The target is aspartate kinase from Lachnospiraceae, possibly a single domain of it.

Target sequence: MTGVAADKNTARISVIGVEDKPGIAFRIFDTLAGNNINVDIILQSVGREGTKDISFTVASDDLENAIRILEENKKRLTIQDITWNEKVAKLSIVGAGMMSNPGVAAKMFDSLYNSRVNINMISTSEIRITVLVAEDDIEQAMIAVHDGFALAD

Starting nanobody binder, numbered sequentially along the chain: EVQLVESGGGLVQAGGSLRLSCAASGFTGRPYADYWYRQAPGKEREWVAAILRGGSTYYADSVKGRFTISRDNSKNTVYLQMNSLKPEDTAVYYCNVGVTLRGGYGYEYWGQGTQVTVSS

Co-folded model of the target and the binder:
């Protein structure tokens, strides 16, 4: 069964200018996990001059502590700067066979595009597609996706 | 524009005290968190202390019991009270402030630093 879920209790963190070497992402997330901070929706992108940027989400209640832990470990983790956005929300669609049906993701994105909702990050699995949108857009995004898939409440 | 101005540095004898200030301007509301860092000659910048929005404080082991971070929200100013200073505390001290801007996006900003010199 396909469903739509929203989570407004989320924030995005980006760590900037991390060394582009094997194991660095693991060390960052291991450090956060060791401090009882769960992360999800991870995106890495190419930085400048042999570095990369890593973005991920945490629960809103964890944002302040996550930033502190990263600050305390900035040198060891090779982080140059930390940025964040606390006005984001997660929107998910859930249903069996999501990744075996390539049209589902495209339909979700088309529904959001037609409603002028910008997508900040994407995460997919066999049963779930999750996007990150501005917090102010979450209600519009939920309606757009629900109507685009003709879902029952 | 967010601006941070550190002050209160200077020359002091070992065992002495100094109080550093970091006045922040160019944003509304409280900072998300405030940090002090320091950088000694020939060394990498290191974290010293943090004060979170809720008032919780954290310190590097090398300064616990000697330094106290505090904040005056009415003045948007963060302080670092440094007692029992040692020659190894000699460094440029920087404040760093996390600020949430329009649209919920947050950045860290750095001050220009204030020199602390502890003579033996």
């Amino acid at each position: 069964m396909t469903g739509v879920a929203a989570d407004k209790n989320t924030a995005r963190i980006s760590v900037i200018g991390v060394e582009d070497k094997p194991g660095i992402a693991f060390r960052i997330f291991d450090t956060l996990a060791g401090n009882n901070i769960n992360v999800d929706i991870i995106l890495q992108s190419v930085g400048r001059e042999g570095t990369k940027d890593i973005s991920f989400t945490v629960a809103s209640d964890d944002l302040e502590n996550a930033i502190r832990i990263l600050e305390e470990n900035k040198k060891r983790l090779t982080i140059q700067d930390i940025t964040w956005n606390e006005k984001v929300a997660k929107l998910s669609i859930v249903g069996a066979g999501m990744m075996s049906n390539p049209g589902v993701a495209a339909k979700m994105f088309d529904s959001l595009y037609n409603s002028r909702v910008n997508i900040n990050m994407i995460s997919t699995s066999e049963i779930r597609i999750t996007v990150l949108v501005a917090e102010d857009d979450i209600e519009q995004a939920m309606i757009a996706v629900h109507d685009g898939f003709a879902l029952a409440d | 524009e967010v601006q941070l101005v550190e002050s209160g540095g200077g020359l002091v004898q070992a065992g002495g005290s100094l109080r550093l200030s970091c006045a922040a301007s160019g944003f509304t509301g409280r900072p998300y968190a405030d940090y002090w860092y320091r950088q000694a000659p020939g060394k990498e910048r290191e974290w010293v202390a943090a004060i979170l929005r809720g008032g919780s404080t954290y310190y590097a082991d090398s300064v616990k019991g000697r330094f106290t971070i505090s904040r005056d929200n009415s003045k948007n100013t963060v302080y670092l009270q440094m007692n029992s200073l040692k020659p190894e505390d000699t460094a440029v001290y920087y404040c760093n402030v996390g600020v949430t801007l329009r649209g919920g996006y947050g950045y860290e900003y750095w001050g220009q630093g204030t020199q602390v010199t502890v003579s033996s």

All structures here are computed, and each effect on binding is a judgment drawn from a prediction model's assessment of the interface, not a measurement.

## Candidate 1: Y107R

Y107, in the binder's CDR3, rests against target T83. Replacing it with arginine is predicted to improve binding, and the substitution enters the parent sequence, the best design so far. R107 only grazes target I82, T83 and W84, so direct contacts do not explain the gain. A positive charge may suit a region that includes the target's acidic D81.

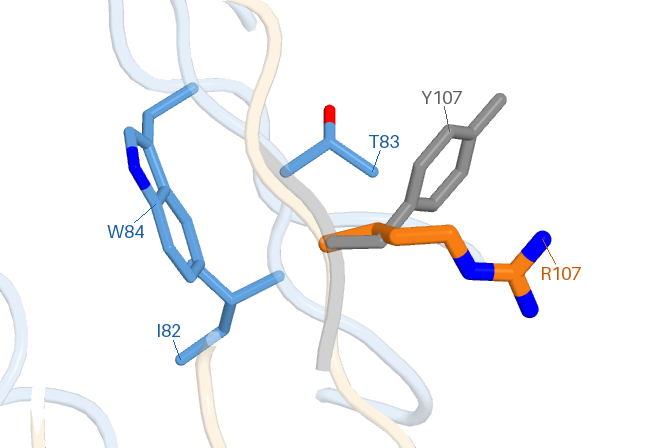
Y107R beside target I82, T83 and W84, with the old side chain in gray, the new one in orange and target residues in blue. Each close-up shows one of several predicted models, with close polar atoms joined by dashes; the description keeps to bonds found in a majority of the models.

## Candidate 2: Y35R and Y58F

Both tyrosines lie against the target's helical surface, Y35 of CDR1 on E71 and Y58 of CDR2 on R68. With the two replaced, computed binding drops sharply, and the parent sequence stands. The model finds no reliable placement for the binder. Phenylalanine only removes a hydroxyl, whereas arginine trades a flat ring for a flexible, charged chain, so Y35R is the likelier suspect, though the effects cannot be separated.

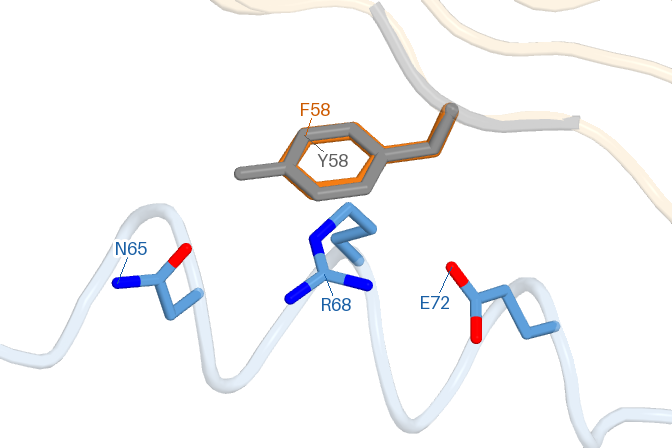
Y58F overlaid on the parent pose, near target N65, R68 and E72.

## Candidate 3: Y105H and G106Q

In CDR3, Y105 contacts target T83, and G106 forms a backbone-to-backbone hydrogen bond with W84 on a target strand. The pair is predicted to destabilize the complex severely and is dropped. No dependable structure emerges. A glutamine side chain could obstruct the close approach of the two backbones, but the smaller ring at 105 may also contribute.

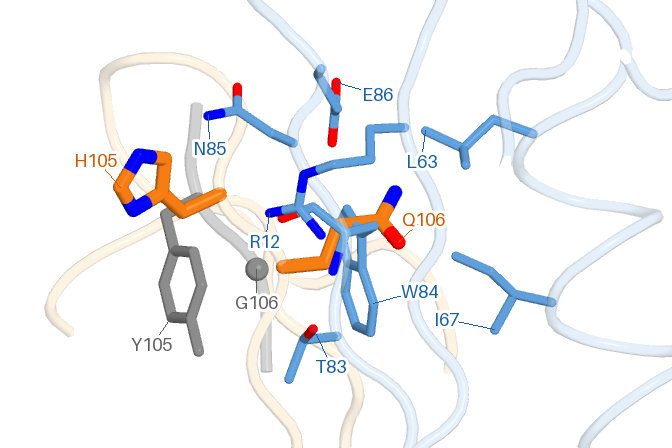
G106Q and Y105H overlaid on the parent pose, near target residues including T83, W84 and N85.

## Candidate 4: G104R and G106E

These CDR3 glycines hydrogen-bond to the target's main chain, G104 at E86 and G106 at W84. By the model, this candidate is far less likely to bind, so neither substitution is kept. Its position on the target is uncertain. Glycine fits tight spaces and adopts backbone angles that other residues resist, and two long, charged side chains could defeat both advantages.

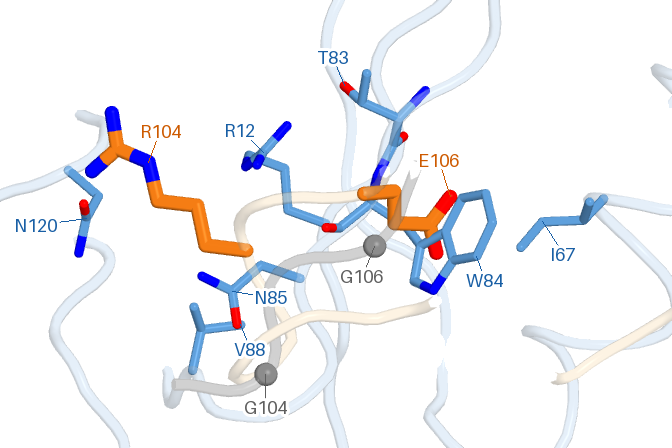
G106E and G104R overlaid on the parent pose, near target residues including T83, W84 and N85.

## Candidate 5: E108H

E108 of CDR3 makes a salt bridge with target K74 but also sits near the negative charges of target E71 and D81. Histidine leaves computed binding about level, and the parent sequence keeps E108. H108 hydrogen-bonds to target E71 and lies against E71, I82 and W84. The salt bridge is gone, as is the bond from binder Y37 to the backbone of target E71. These losses plausibly cancel the new contacts and the relief from repulsion.

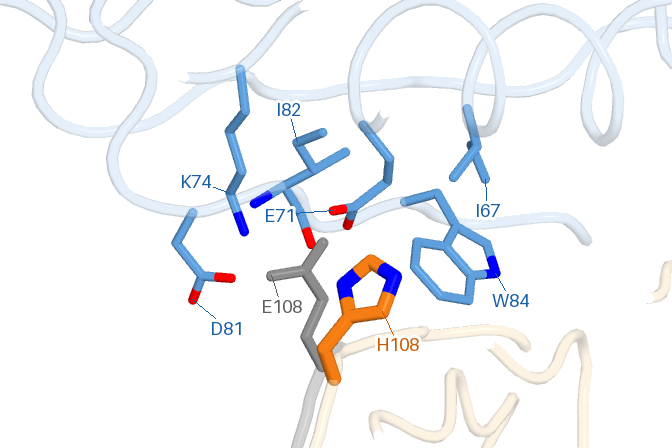
E108H among target I67, E71, K74, D81, I82 and W84.

## Candidate 6: G54S and V99I

G54 in CDR2 has no consistent contact with the target, and V99 in CDR3 just brushes target W84. Computed binding goes up, and both substitutions are carried forward. S54 now lightly touches target E64, while I99 remains marginal to W84. Such small changes do not account for the result. Either residue might help its loop hold a useful shape, but neither can be credited alone.

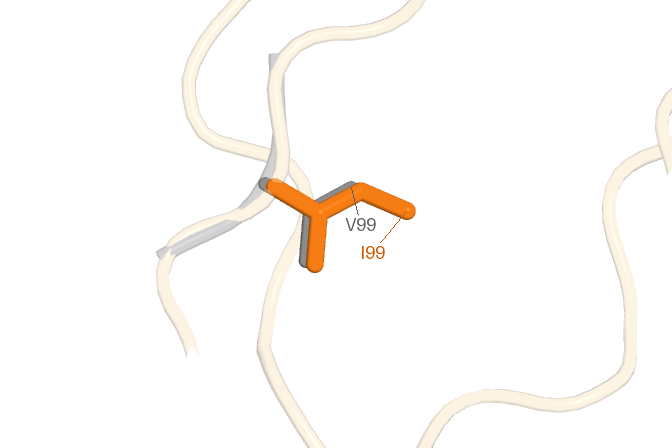
V99I, with no target residue close enough to be drawn.

## Candidate 7: S54Y and G106T

Binder S54 is in light contact with target E64, and G106 pairs with the backbone of target W84. Together the substitutions are predicted to impair binding greatly, and both are discarded. The model cannot settle on a bound arrangement. Threonine branches right beside the backbone and may disturb the pairing, although a bulky tyrosine near E64 could also be responsible.

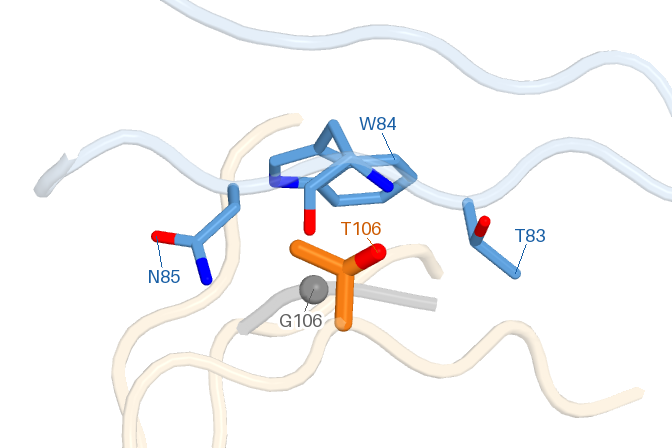
G106T overlaid on the parent pose, beside target T83, W84 and N85.

## Candidate 8: Y32L and L101F

Y32 of CDR1 covers target L63, E64, I67 and W84 and hydrogen-bonds to the backbone of E64. L101 of CDR3 makes no lasting target contact. This combination is predicted to stabilize the complex and becomes the parent sequence.

L32 keeps the packing on L63, E64 and W84, while F101 stays clear of the target. In CDR2, S54 gains backbone and side-chain hydrogen bonds to target E64, and R53 loses its backbone bond to that residue. The smaller leucine may satisfy the hydrophobic patch while letting CDR2 settle differently, but an indirect effect of F101 cannot be excluded.

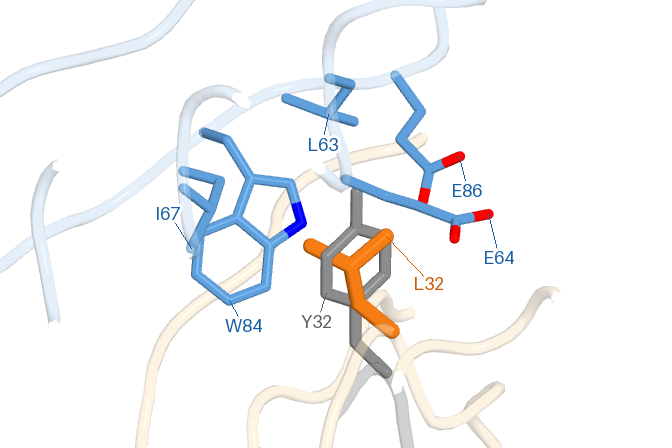
Y32L beside target L63, E64, I67, W84 and E86.

## Candidate 9: Y105W

Binder Y105, between the two backbone-bonding glycines, leans on target T83. With tryptophan there, computed binding goes down, so tyrosine stays. W105 lies against target N85 instead. The larger ring system may fit poorly beside T83, and its new contact apparently does not compensate.

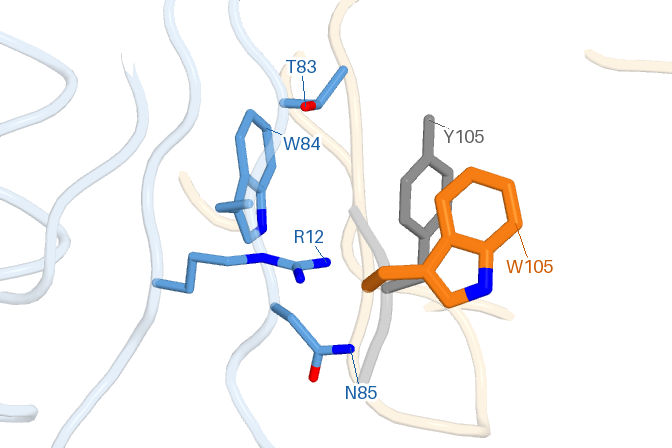
Y105W near target R12, T83, W84 and N85.

## Candidate 10: R107E

This substitution reverses the charge of binder R107, which skims target I82, T83 and W84. The candidate is less likely to bind, by the model, and is set aside. E107 makes the same faint contacts, and binder E108 is no longer close to the like charge of target D81. The ranking of arginine above both tyrosine and glutamate suggests a longer-range preference for positive charge near this acidic surface.

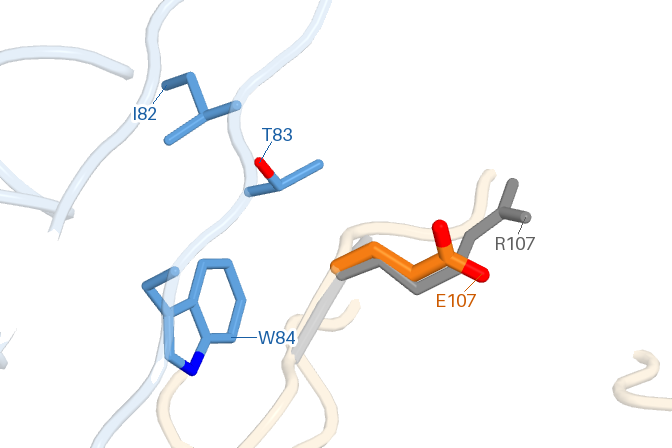
R107E beside target I82, T83 and W84.

## Candidate 11: G98E and T100I

In CDR3, G98 has a glancing contact with target W84, while T100 hydrogen-bonds to target W84 and E86 and also packs against E86. Computed binding falls steeply, and the parent sequence is unchanged. No trustworthy pose is found. Isoleucine lacks threonine's hydrogen-bonding hydroxyl, and glutamate adds bulk and charge where there was no side chain. Either could be enough.

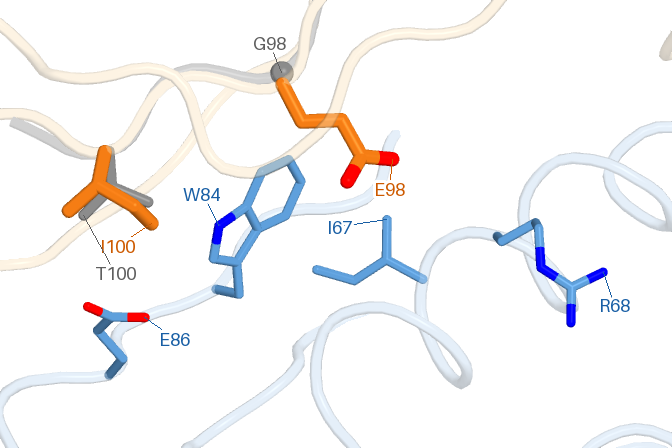
T100I and G98E with target I67, R68, W84 and E86.

## Candidate 12: G103S

G103 of CDR3 sits at the fringe of target N85 and K87. Serine makes no appreciable difference to predicted binding and is not adopted. It touches the same two residues just as lightly. This position seems to have room for a small side chain but little to offer it.

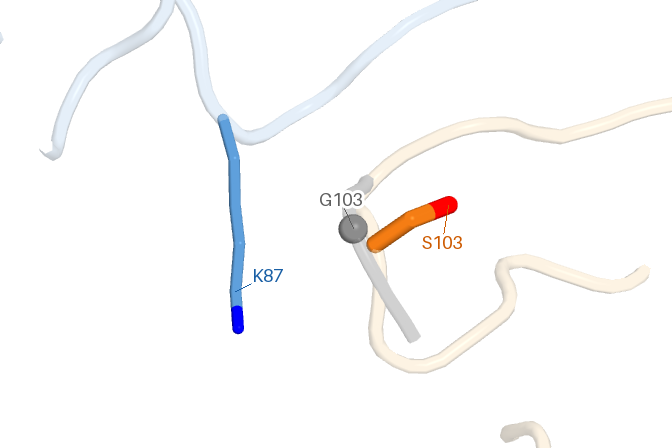
G103S near target K87.

## Candidate 13: R53L and Y58R

In the parent sequence's CDR2, R53 forms a salt bridge with target E86, and Y58 lies against target R68. The two substitutions are predicted to impair binding and are not kept.

R58 gains a salt bridge with target E72 and packs on E72 and R68, but it puts a positive charge beside R68. L53 makes a backbone hydrogen bond to target E64, and binder R30 takes over the bridge to E86. Meanwhile, S54 loses both bonds to E64 and L32 loses contact with target L63. These losses and the repulsion probably outweigh the new bridges, though the share of each substitution is unknown.

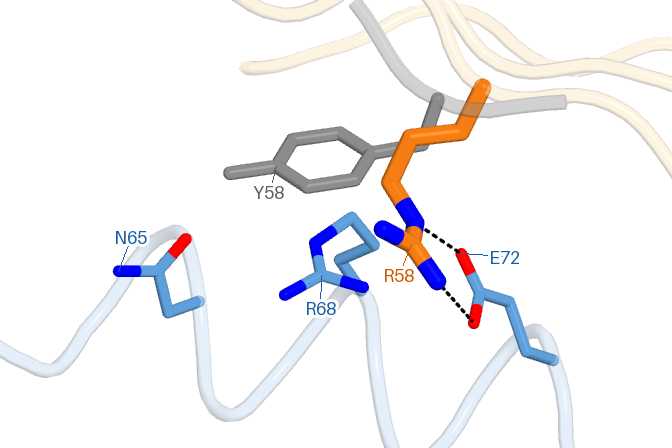
Y58R among target N65, R68 and E72.

## Candidate 14: G98Y

Tyrosine replaces binder G98, which makes only slight contact with target W84. The change is predicted to destabilize the complex strongly, so glycine remains.

Y98 packs against target I67 and W84 and hydrogen-bonds to the backbone of target R68. Binder R107 gains a salt bridge to target D81, and binder W110 reaches target E71. However, binder Y35 loses its packing on E71, and Y37 loses both hydrogen bonds to it. The ring appears to wedge into the interface and displace these anchors, at a cost the added contacts cannot repay. Crowding could also have contributed in the candidate containing G98E.

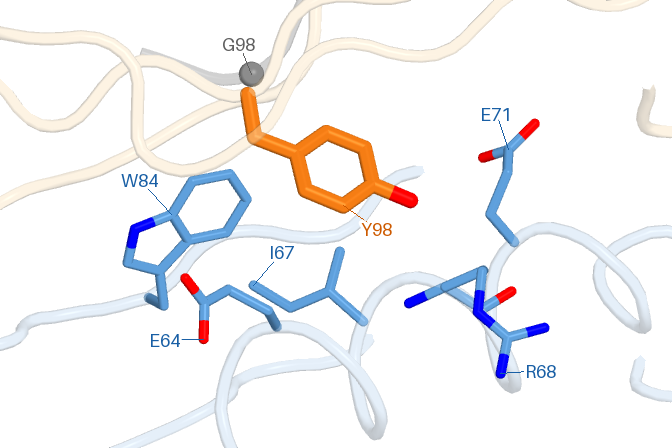
G98Y among target E64, I67, R68, E71 and W84.

## Candidate 15: S54T

Binder S54 hydrogen-bonds to target E64 through both backbone and side chain. Computed binding holds roughly steady with threonine, and the parent sequence retains serine. T54 only brushes E64, but binder R53 recovers its backbone bond to that residue. CDR2 seems able to engage E64 in either way.

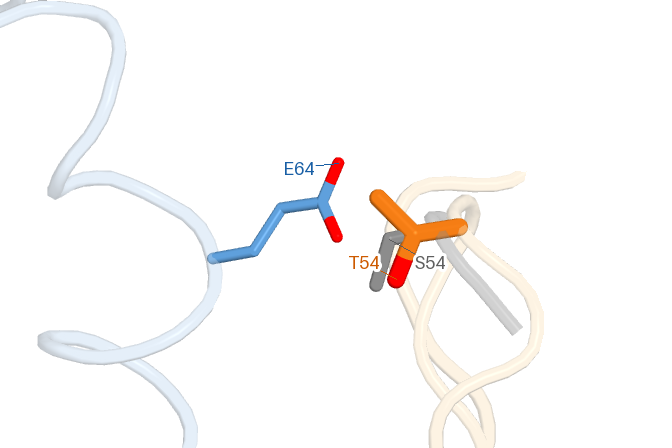
S54T beside target E64.

## Candidate 16: G106L

Here the hydrogen bond between the backbones of binder G106 and target W84 is the contact at the substituted position. By the model, the leucine candidate is much less likely to bind, and it is rejected. It has no credible pose. Changing G106 alone is therefore enough to lose the predicted complex. The similar results with glutamine, glutamate and threonine, each paired with another substitution, suggest a need for glycine's small size or backbone freedom.

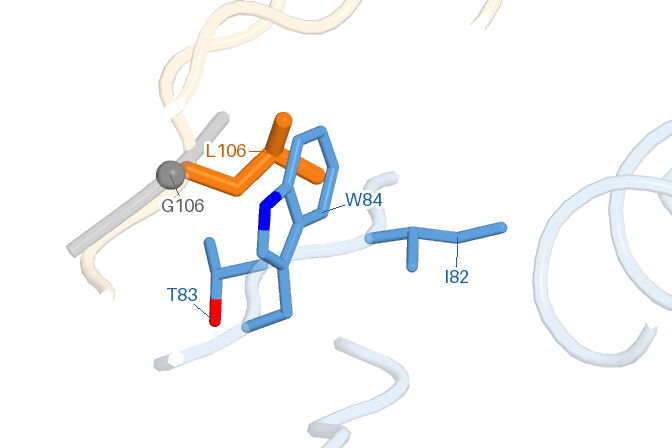
G106L overlaid on the parent pose, beside target I82, T83 and W84.

## Candidate 17: I99P and G104Y

In CDR3, I99 grazes target W84, and G104 bonds backbone to backbone with target E86. Computed binding goes down by a wide margin, and neither substitution is carried forward. The binder has no well-defined placement. Proline restricts the backbone, and tyrosine may crowd the approach to E86, so either could distort the loop.

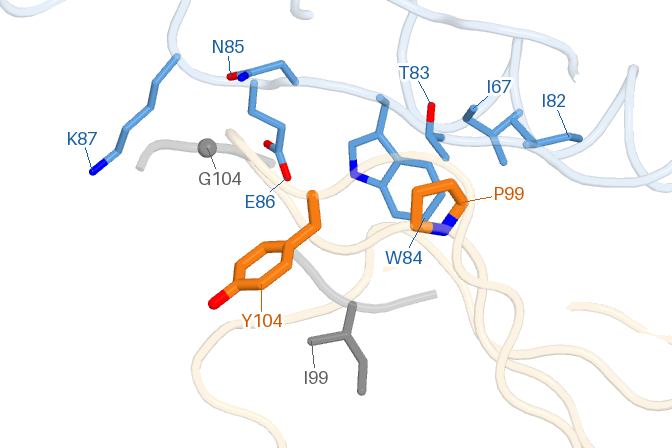
G104Y and I99P overlaid on the parent pose, near target residues including W84, N85 and E86.

## The resulting design and what the predictions favor

The best design is candidate 8, which carries Y32L, G54S, V99I, L101F and Y107R. It has a confidently modelled interface and is predicted to bind far better than the starting nanobody.

Final sequence: EVQLVESGGGLVQAGGSLRLSCAASGFTGRPLADYWYRQAPGKEREWVAAILRSGSTYYADSVKGRFTISRDNSKNTVYLQMNSLKPEDTAVYYCNVGITFRGGYGREYWGQGTQVTVSS

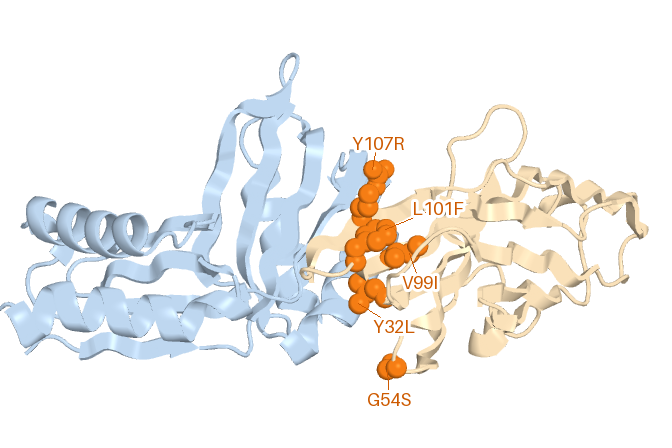
The final complex, with the target in pale blue, the binder in pale orange and side chains that differ from the start as orange spheres.

Along the target's strand and adjoining loop, the predictions favor close backbone pairing, with binder G106 at W84 and G104 at E86. The evidence for glycine is direct at 106, while 104 was only changed in pairs. T100 supplies a small polar side chain for target W84 and E86. Tyrosine is preferred to tryptophan at binder 105, and arginine to tyrosine or glutamate at 107.

On the helical surface, the favored design holds target E71 with binder Y35 and Y37, and flanks target R68 with Y35, A50, L52 and Y58. Framework W47 and E44 rest on target E72 and K75. A compact hydrophobic residue at binder 32 suits target L63 and W84, a small hydroxyl-bearing residue at 54 suits target E64, and R53 pairs with target E86. Binder 103 tolerates serine and 108 tolerates histidine, without predicted gain.

The predictions argue against a side chain at binder 106, bulk at 98 and negative charge at 107, and less firmly against positive charge beside target R68. Added contacts are not favored when they displace the tyrosines holding target E71.